User: The target is ADP-ribose pyrophosphatase, or one domain of it: MRRSPSLAVDIIILIGNKLVLIKRENEPFKDCFAIPGGFVEYGETVETAAIREAKEETGLDVKNLSFFRVYSDPDRDPRGHTISIVFNGEGKGIPKAGDDARELYLFDLDKIPDNLAFDHNKIIQDFFEKYKVG
The starting antibody Fv is: VH: QVQLVQSGAEVKKPGSSVKVSCKASGYTLTKLIIHWVRQAPGQGLEWMGVIFDPLRYTDYNQRFKGRVTITADESTSTAYMELSSLRSEDTAVYYCARISYPYYELGYWGQGTLVTVSS VL: DIVMTQTPLSLSVTPGQPASISCRSSRSPDDDYGNNLPHWYLQKPGQSPQLLIYKDPPDNIGVPDRFSGSGSGTDFTLKISRVEAEDVGVYYCSQKDESAYTFGQGTKLEIK

Predicted structure:
């Protein structure tokens, strides 16, 4: 079997002027904030994965999904060599009653926490620079 | 390409601490990713922990919970492993190691640092 | 959490003869991306450990062709088709779980 990098997607989701983050429950980076995302499953496109992961982790539908950038530093993920394909989009909907508040957090763009997982600080900074947001 | 050079052997008393250094060369400080592995005399390899300095991430073997601290000094490309409350069974050779490519496994190892704990 | 069990713990081999070292993991690896697949390390006398082999060639650059790895599920094997004097040392299997490593007890290979 040939070894290959893992493929993940991450989705920069905005609701108005607020950034959606989740709080990680498991290592690595337990209790750090993260951009919603996950691994691409066999048989799906990266766009489908992005929509699916956004819905699974935040309950939000994503409108105007757009490719942003690929992050492929072999050292970005302590679990192993992981490539992230990053999208951005507009979040629609609100989690229903019964959702755990620790799973979804909304931050003003000038108050983004500094305890972000993986390379997500860099991803968010790159996004703000490109689109002059925040 | 990557070379890891460790600090010299140490003799310590029980209850004290030791801080072993591991200087990396061949890449920039922003990629200082160092695992620590020890080997007691006549024994096998035991993973202690890791620092991923670019990510501000550390992880430790729970066997050493509360006694091991791994840090990095980006300005000198040096990682440190500090083991506190030393016991005689902590006598070992302590290695630093780093992931190598394309294997993404511990392909670079320091020369080892003998730490002897005796009264 | 993960336990790696090696057999035998000691092996004495006539030069030119084959050798086989077994490793069993308490946890099945994640084969989708190969992140949890066992690897082999060799520690020659008086030296630091060195990465020896990932499961199969060609990913094992710089490793003599007489070394090969195989396995499935939780059982893994390192084979040396013809043992040479320079192969003396202690062989460790290892498995990664997230960022952590677990090593087997080691198998000491000697020439008789």
């Amino acid at each position: 079997m040939r070894r290959s990098p893992s493929l993940a997607v991450d989705i920069i989701i905005l609701i108005g002027n607020k950034l959606v983050l989740i709080k990680r429950e498991n290592e690595p980076f337990k209790d750090c904030f993260a951009i919603p995302g996950g691994f691409v499953e066999y048989g799906e496109t990266v766009e489908t994965a992005a929509i699916r992961e956004a819905k699974e982790e935040t309950g939000l539908d994503v409108k105007n999904l757009s490719f942003f950038r690929v992050y492929s530093d072999p050292d970005r993920d302590p679990r192993g060599h992981t490539i992230s394909i990053v999208f951005n989009g507009e979040g629609k909907g609100i989690p229903k009653a019964g959702d755990d508040a620790r799973e979804l957090y909304l931050f003003d763009l000038d108050k983004i926490p500094d305890n972000l997982a993986f390379d997500h600080n860099k991803i968010i900074q790159d996004f703000f620079e490109k689109y002059k947001v925040g | 390409q990557v070379q890891l050079v460790q600090s010299g052997a140490e003799v310590k008393k029980p209850g004290s601490s030791v801080k072993v250094s591991c200087k990396a060369s061949g890449y920039t400080l922003t990629k200082l990713i160092i695992h620590w592995v020890r080997q007691a005399p006549g024994q096998g390899l035991e993973w202690m922990g890791v620092i991923f300095d670019p990510l501000r991430y550390t992880d430790y073997n729970q066997r050493f919970k509360g006694r091991v601290t791994i840090t990095a000094d980006e300005s000198t490309s040096t990682a440190y492993m500090e083991l506190s409350s030393l016991r005689s069974e902590d006598t070992a050779v302590y290695y630093c190691a780093r992931i190598s490519y394309p294997y993404y496994e511990l392909g670079y190892w320091g020369q080892g640092t003998l730490v002897t704990v005796s009264s | 959490d993960i336990v790696m069990t090696q057999t035998p713990l000691s092996l004495s081999v006539t030069p030119g003869q084959p050798a086989s070292i077994s490793c069993r993991s308490s946890r099945s690896p994640d084969d989708d991306y190969g992140n949890n697949l066992p690897h082999w390390y060799l520690q020659k006398p008086g030296q630091s450990p060195q990465l020896l082999i990932y499961k199969d060639p060609p990913d094992n650059i710089g490793v003599p062709d007489r070394f090969s790895g195989s396995g499935s599920g939780t059982d893994f094997t390192l084979k040396i088709s013809r043992v040479e004097a320079e192969d003396v040392g202690v062989y460790y299997c290892s498995q990664k779980d997230e960022s952590a490593y677990t090593f087997g007890q080691g198998t000491k290979l000697e020439i008789k």
How does it sit?

Advisor: The structures and binding changes here are computed predictions, not observations. Numbering is sequential along each chain; antibody residues are marked heavy or light, and the rest are the target's. The heavy chain covers the loop from Pro74 to His81, along with Pro28, Phe29 and Phe118. The light chain meets Pro5, Ser6, Pro78 and Arg79.

User: Heavy Tyr57 in CDR-H2 rests on Pro28, Phe29 and Pro78. Does glutamate in its place compromise recognition?

Advisor: Yes, predicted recognition is severely compromised. No reliable pose emerges. A charged carboxylate probably suits this nonpolar patch poorly.

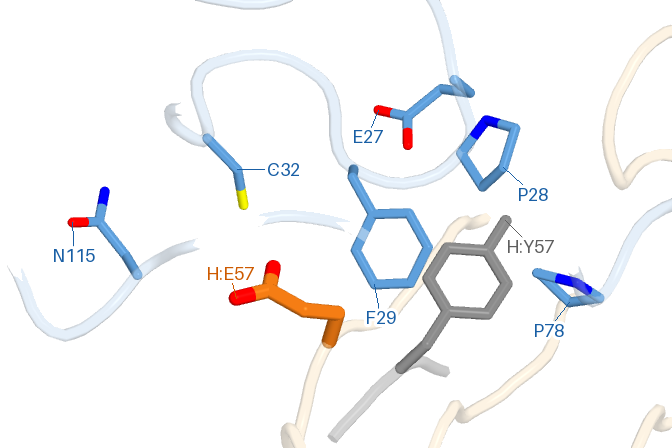
Glutamate (orange) in place of heavy Tyr57 (gray), with the target's Pro28, Phe29 and Pro78 (blue). Dashes in these pictures mark polar contacts in a single prediction; the discussion ignores those that don't recur across predictions.

User: Heavy Tyr101 in CDR-H3 lies against Pro74 and hydrogen-bonds to Asp75. Estimate whether proline there improves, impairs or maintains binding.

Advisor: It likely impairs binding greatly, and the complex cannot be modelled with confidence. Proline lacks the aromatic ring and hydroxyl, and may also distort the loop.

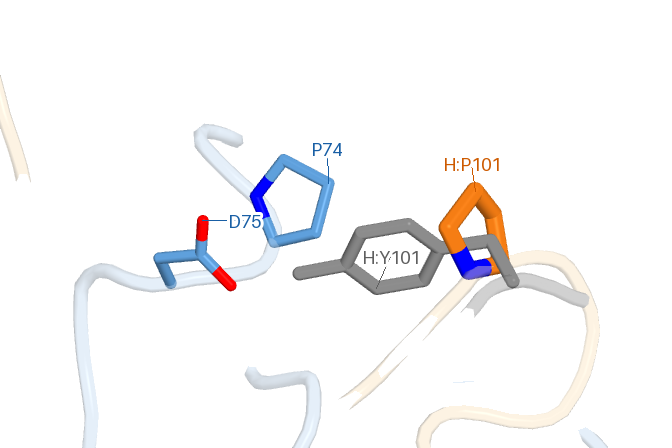
Proline in place of heavy Tyr101, with Pro74 and Asp75.

User: Light Asp59 in CDR-L2 has no lasting target contact. Quick check on leucine in its place: gain, loss or wash?

Advisor: A predicted wash, so the start remains the best design so far. Leucine makes no lasting contact either, suggesting this position is peripheral.

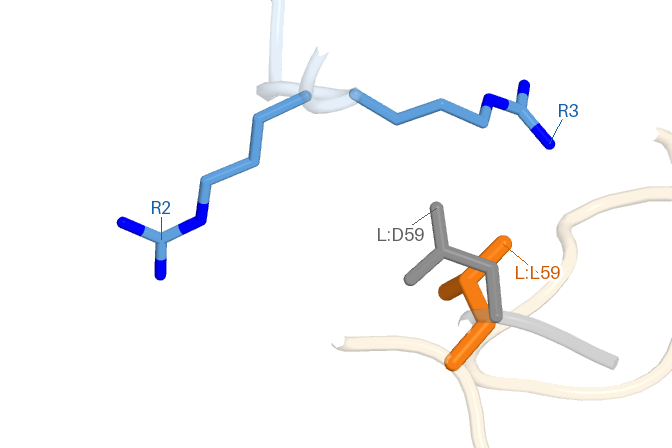
Leucine in place of light Asp59, with Arg2 and Arg3.

User: Heavy Arg98 in CDR-H3 forms a salt bridge with Asp75. Does a lysine variant outperform the best design so far?

Advisor: No, they are predicted to perform alike, so arginine stays. The lysine loses the bridge, and heavy Tyr104 its bond to the Asp77 backbone. Heavy Lys31 pairs with Asp75 instead, perhaps compensating.

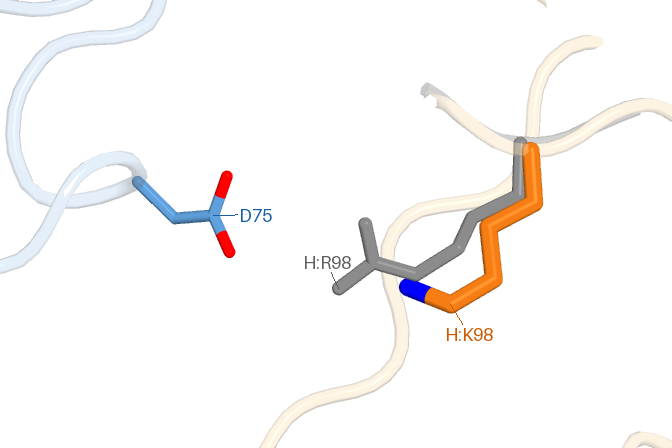
Lysine in place of heavy Arg98, with Asp75.

User: Heavy Phe52 in CDR-H2 sits against Pro78. Does histidine there make a weaker binder?

Advisor: No, predicted binding is essentially unchanged, and phenylalanine stays. Histidine keeps the Pro78 contact, touches Asp75 and hydrogen-bonds to its backbone. Heavy Lys31 takes over the salt bridge from heavy Arg98, and light Tyr33 reaches Leu7. Either ring seems adequate.

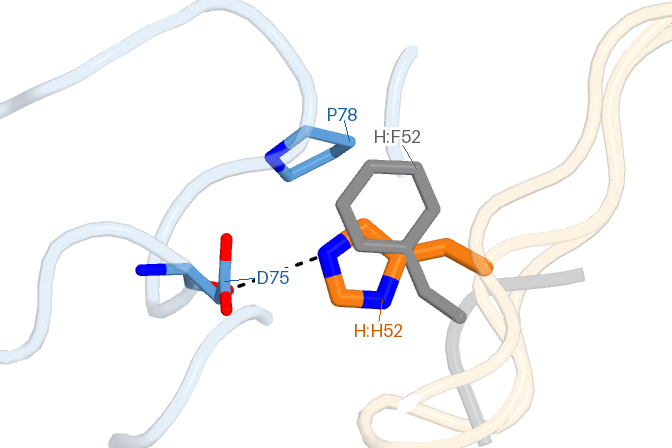
Histidine in place of heavy Phe52, with Asp75 and Pro78.

User: Back to heavy Tyr57, on Pro28, Phe29 and Pro78. Does isoleucine in its place compromise recognition?

Advisor: Yes, drastically in the prediction, which settles on no dependable pose. Since isoleucine fares as poorly as glutamate, hydrophobicity alone seems insufficient; the patch probably needs a broad, flat ring.

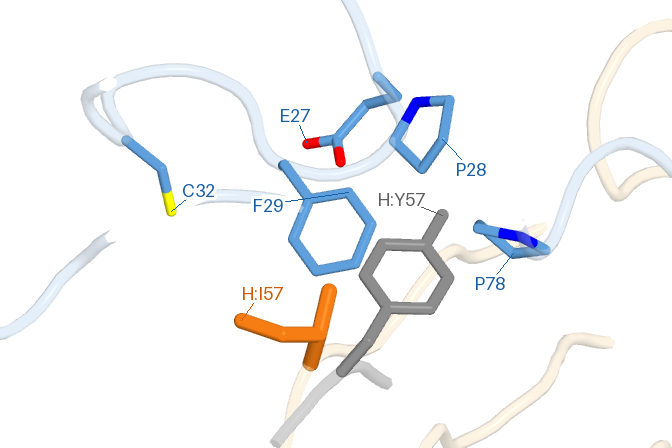
Isoleucine in place of heavy Tyr57, with Pro28, Phe29 and Pro78.

User: Light Asp32 in CDR-L1 makes no consistent target contact. What is your estimate for arginine in its place?

Advisor: It likely improves binding, and this variant becomes the best design so far. Arginine lies against Phe39, although hydrogen bonds from heavy Tyr104 to Asp77 and light Asn35 to Ser6 disappear. Its greater reach may help, as may the charge reversal.

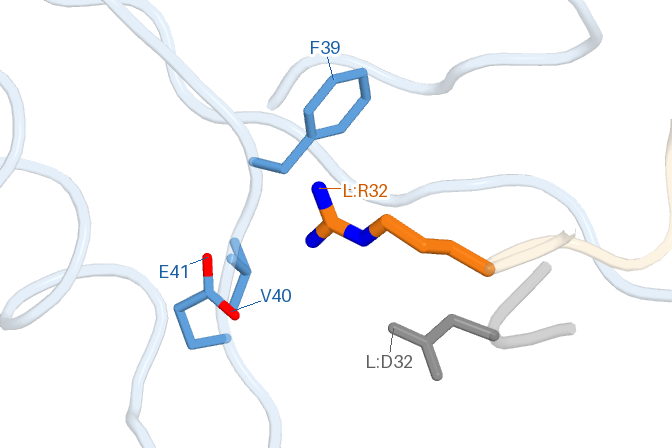
Arginine in place of light Asp32, with Phe39, Val40 and Glu41.

User: Heavy Pro54 in CDR-H2 has no persistent contact. Histidine in its place: gain, loss or wash?

Advisor: A predicted gain, carried forward alongside light Arg32. Histidine presses against Asp75 and hydrogen-bonds to its backbone, which proline, having no donor, cannot do. That plausibly outweighs heavy Tyr101 leaving Pro74 and light Arg32 leaving Phe39.

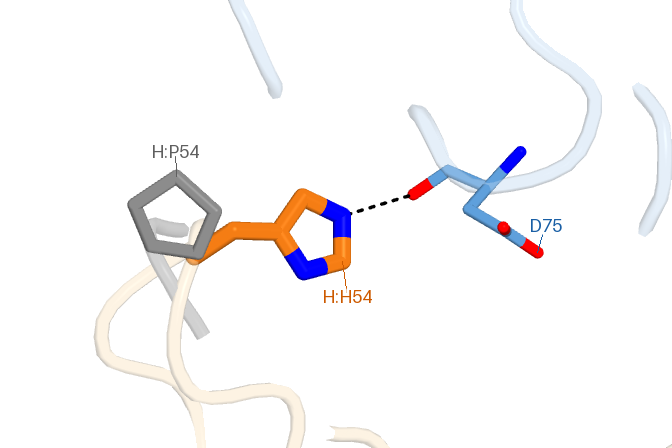
Histidine in place of heavy Pro54, with Asp75.

User: Heavy Tyr101 still hydrogen-bonds to Asp75. Does a phenylalanine variant outperform the best design so far?

Advisor: No, it is predicted to underperform. The ring touches Pro74, but the Asp75 bond is gone, as is a backbone bond between light Gly34 and Arg3. The hydroxyl appears to matter, consistent with the proline result.

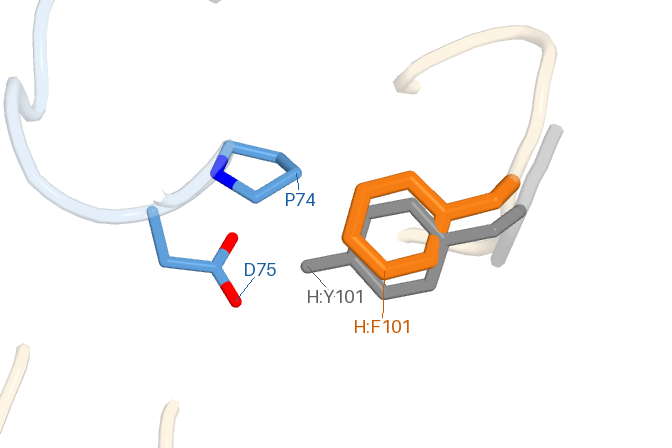
Phenylalanine in place of heavy Tyr101, with Pro74 and Asp75.

User: Heavy Ile33 in CDR-H1 leans on Asp75. Does asparagine there make a weaker binder?

Advisor: Yes, weaker in the model. Yet asparagine hydrogen-bonds to Asp75, heavy Arg98 regains its salt bridge, and heavy Tyr101 returns to Pro74. The contacts do not explain the loss; isoleucine's nonpolar bulk may simply fit better.

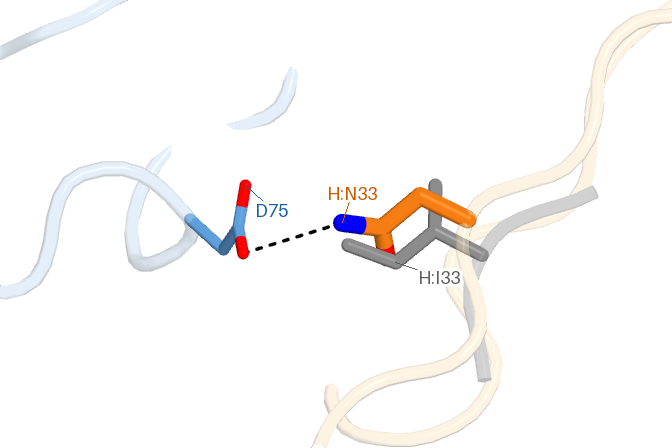
Asparagine in place of heavy Ile33, with Asp75.

User: Heavy Tyr104 in CDR-H3 hydrogen-bonds to the Pro74 backbone and covers Gly80. Does serine in its place compromise recognition?

Advisor: Yes, predicted recognition suffers. Serine only grazes Arg3 and His81, while heavy Tyr101 settles against Pro74 and Asp75. Serine's hydroxyl probably cannot reach the backbone without the ring to carry it there.

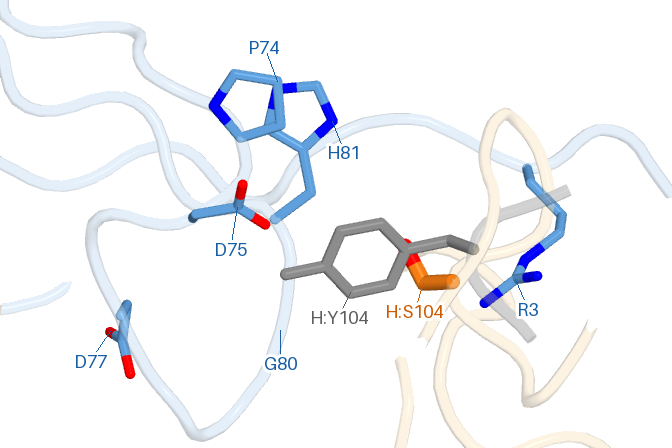
Serine in place of heavy Tyr104, with Arg3, Pro74, Gly80 and His81.

User: Light Asn35 in CDR-L1 now just brushes Arg3, Ser4, Ser6 and His81. Would serine there improve, impair or maintain binding?

Advisor: It likely maintains binding, and is not kept. Serine only skims Arg3, while light Arg32 gains a backbone bond with Ser6 and heavy Tyr101 touches Pro74. Asparagine apparently contributes little here.

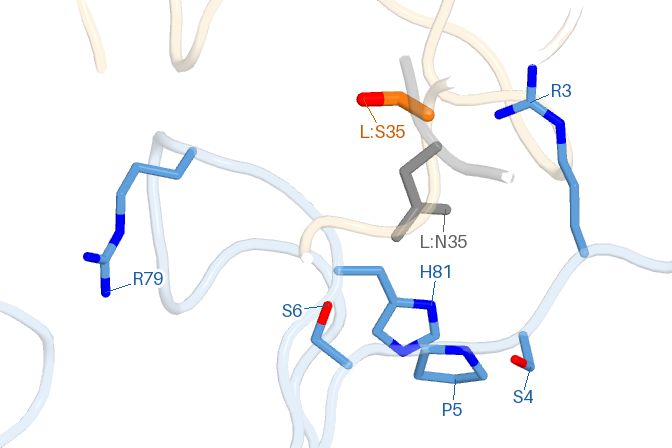
Serine in place of light Asn35, with Arg3, Ser4, Ser6 and His81.

User: Heavy Leu55 in CDR-H2 nestles against Phe29, Arg76 and Phe118. Valine in its place: gain, loss or wash?

Advisor: A predicted loss. Valine keeps both phenylalanines but misses Arg76, though heavy Tyr101 picks up Pro74. The shorter side chain probably underfills this site.

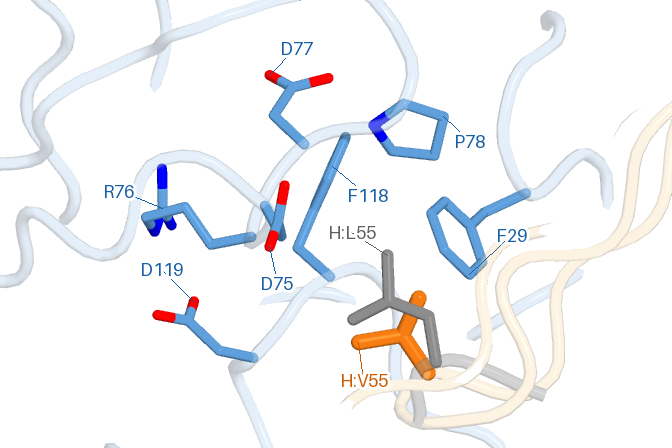
Valine in place of heavy Leu55, with Phe29, Arg76 and Phe118.

User: Again light Asn35, loosely touching Arg3, Ser4, Ser6 and His81. Does a glutamine variant outperform the best design so far?

Advisor: No, their predicted binding is alike, so asparagine stays. Glutamine hydrogen-bonds to Ser6 and the backbones of Ser4 and His81, while light Gly34 loses its bond with Arg3. The new bonds may merely replace ones to water.

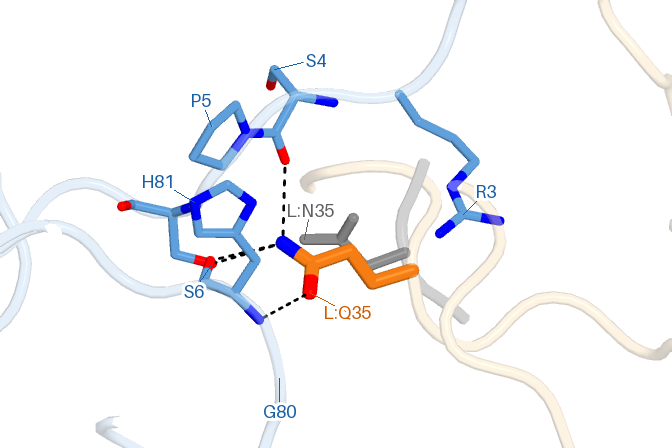
Glutamine in place of light Asn35, with Ser4, Ser6 and His81.

User: Light Ser99 in CDR-L3 tucks against Pro78. Does asparagine there make a weaker binder?

Advisor: Yes, it is predicted to be weaker. Asparagine hardly contacts Pro78 or Arg79. Light Glu98 loses Arg79 and light Gly34 loses Arg3, though light Arg32 regains Phe39. The larger side chain may disturb a close fit.

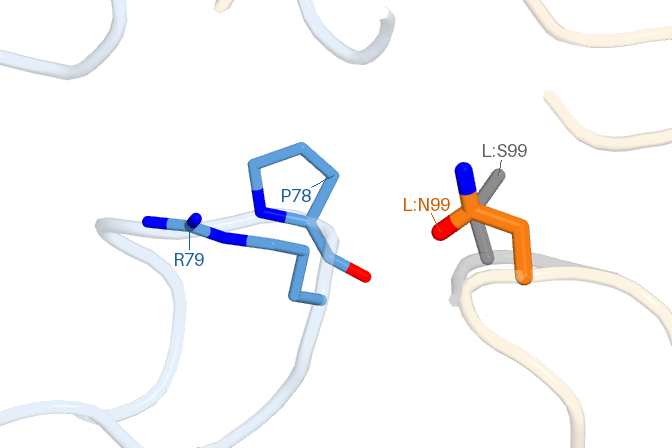
Asparagine in place of light Ser99, with Pro78 and Arg79.

User: Light Asp31 in CDR-L1 scarcely touches Met1. Does methionine in its place compromise recognition?

Advisor: No, predicted recognition is unaffected, and the mutation is not kept. Methionine finds no stable partner. Light Tyr33 trades Pro5 for Phe39, light Gly34 loses Arg3, and heavy Tyr101 and Tyr103 settle on Pro74 and Arg3 respectively. These shifts seem to cancel.

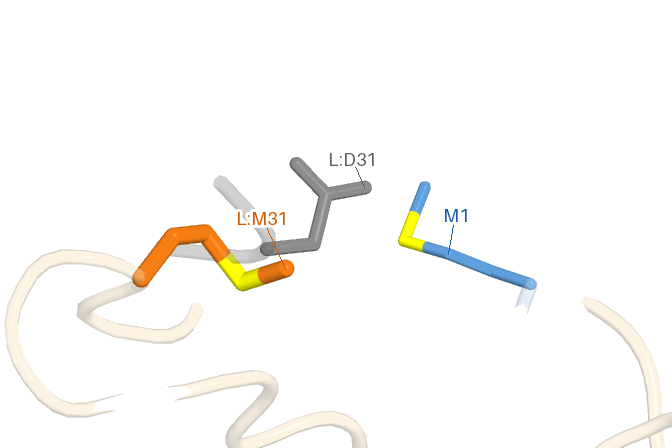
Methionine in place of light Asp31, with Met1.

User: Light Asn35 still lightly contacts Arg3, Ser4, Ser6 and His81. What is your estimate for aspartate in its place?

Advisor: It likely improves binding, and is kept. Aspartate lies against Met1 and forms a backbone-to-backbone hydrogen bond with Arg2. Heavy Tyr57 bonds to Glu27, light Arg32 gains a backbone bond with Ser6, and heavy Tyr101 touches Pro74. Bonds from heavy Tyr104 to Pro74 and light Gly34 to Arg3 are lost. Since serine and glutamine make little difference, negative charge may suit the arginine-rich N-terminus, although the aspartate forms no salt bridge.

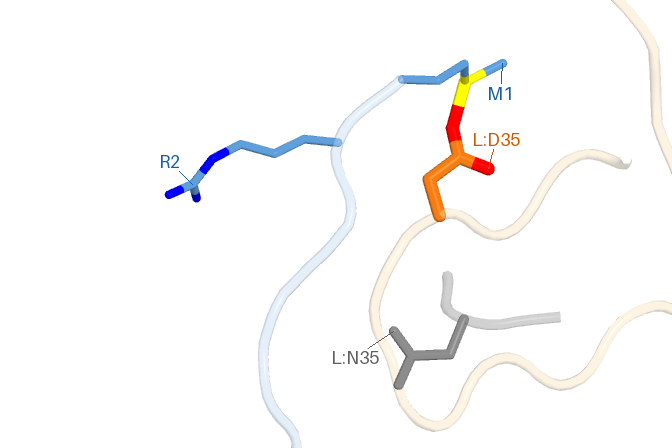
Aspartate in place of light Asn35, with Met1 and Arg2 and the previous binder overlaid on the new pose.

User: Which design is best overall?

Advisor: The one combining light Arg32, heavy His54 and light Asp35. It has a confidently modelled interface and is predicted to bind far better than the start.
Its sequence is: VH: QVQLVQSGAEVKKPGSSVKVSCKASGYTLTKLIIHWVRQAPGQGLEWMGVIFDHLRYTDYNQRFKGRVTITADESTSTAYMELSSLRSEDTAVYYCARISYPYYELGYWGQGTLVTVSS VL: DIVMTQTPLSLSVTPGQPASISCRSSRSPDDRYGDNLPHWYLQKPGQSPQLLIYKDPPDNIGVPDRFSGSGSGTDFTLKISRVEAEDVGVYYCSQKDESAYTFGQGTKLEIK

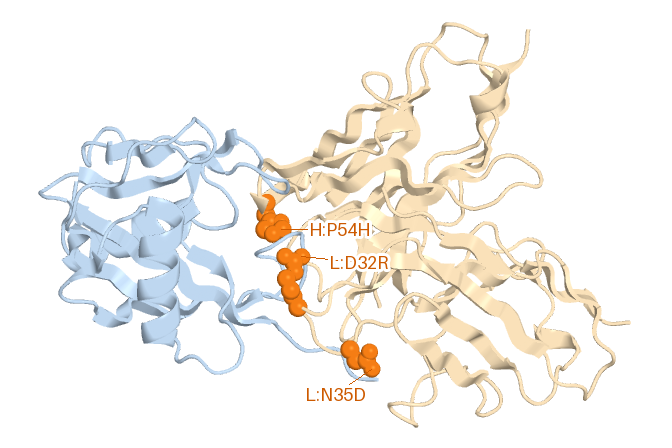
The whole final complex, with the target pale blue, the binder pale orange and the changed side chains as orange spheres.

User: What does this target want from a binder?

Advisor: The predictions favor a close fit around the loop from Pro74 to His81. Asp75 is central, with heavy Tyr101 supplying a hydroxyl, heavy His54 a bond to its backbone and heavy Ile33 nonpolar packing. Heavy Tyr104 covers Gly80 and bonds to the loop's backbone. The neighboring nonpolar surface favors tyrosine at heavy 57, over Pro28, Phe29 and Pro78, and leucine's reach at heavy 55.

On the light chain, the predictions favor arginine at 32 near Phe39, aspartate at 35 by the N-terminus and a small serine at 99. Heavy 52 and 98 and light 31 and 59 tolerate the substitutions tried.

Avoid removing the tyrosine rings, dropping the heavy Tyr101 hydroxyl, shortening heavy Leu55, making heavy Ile33 polar or enlarging light Ser99. Extra hydrogen bonds alone do not ensure better predicted binding.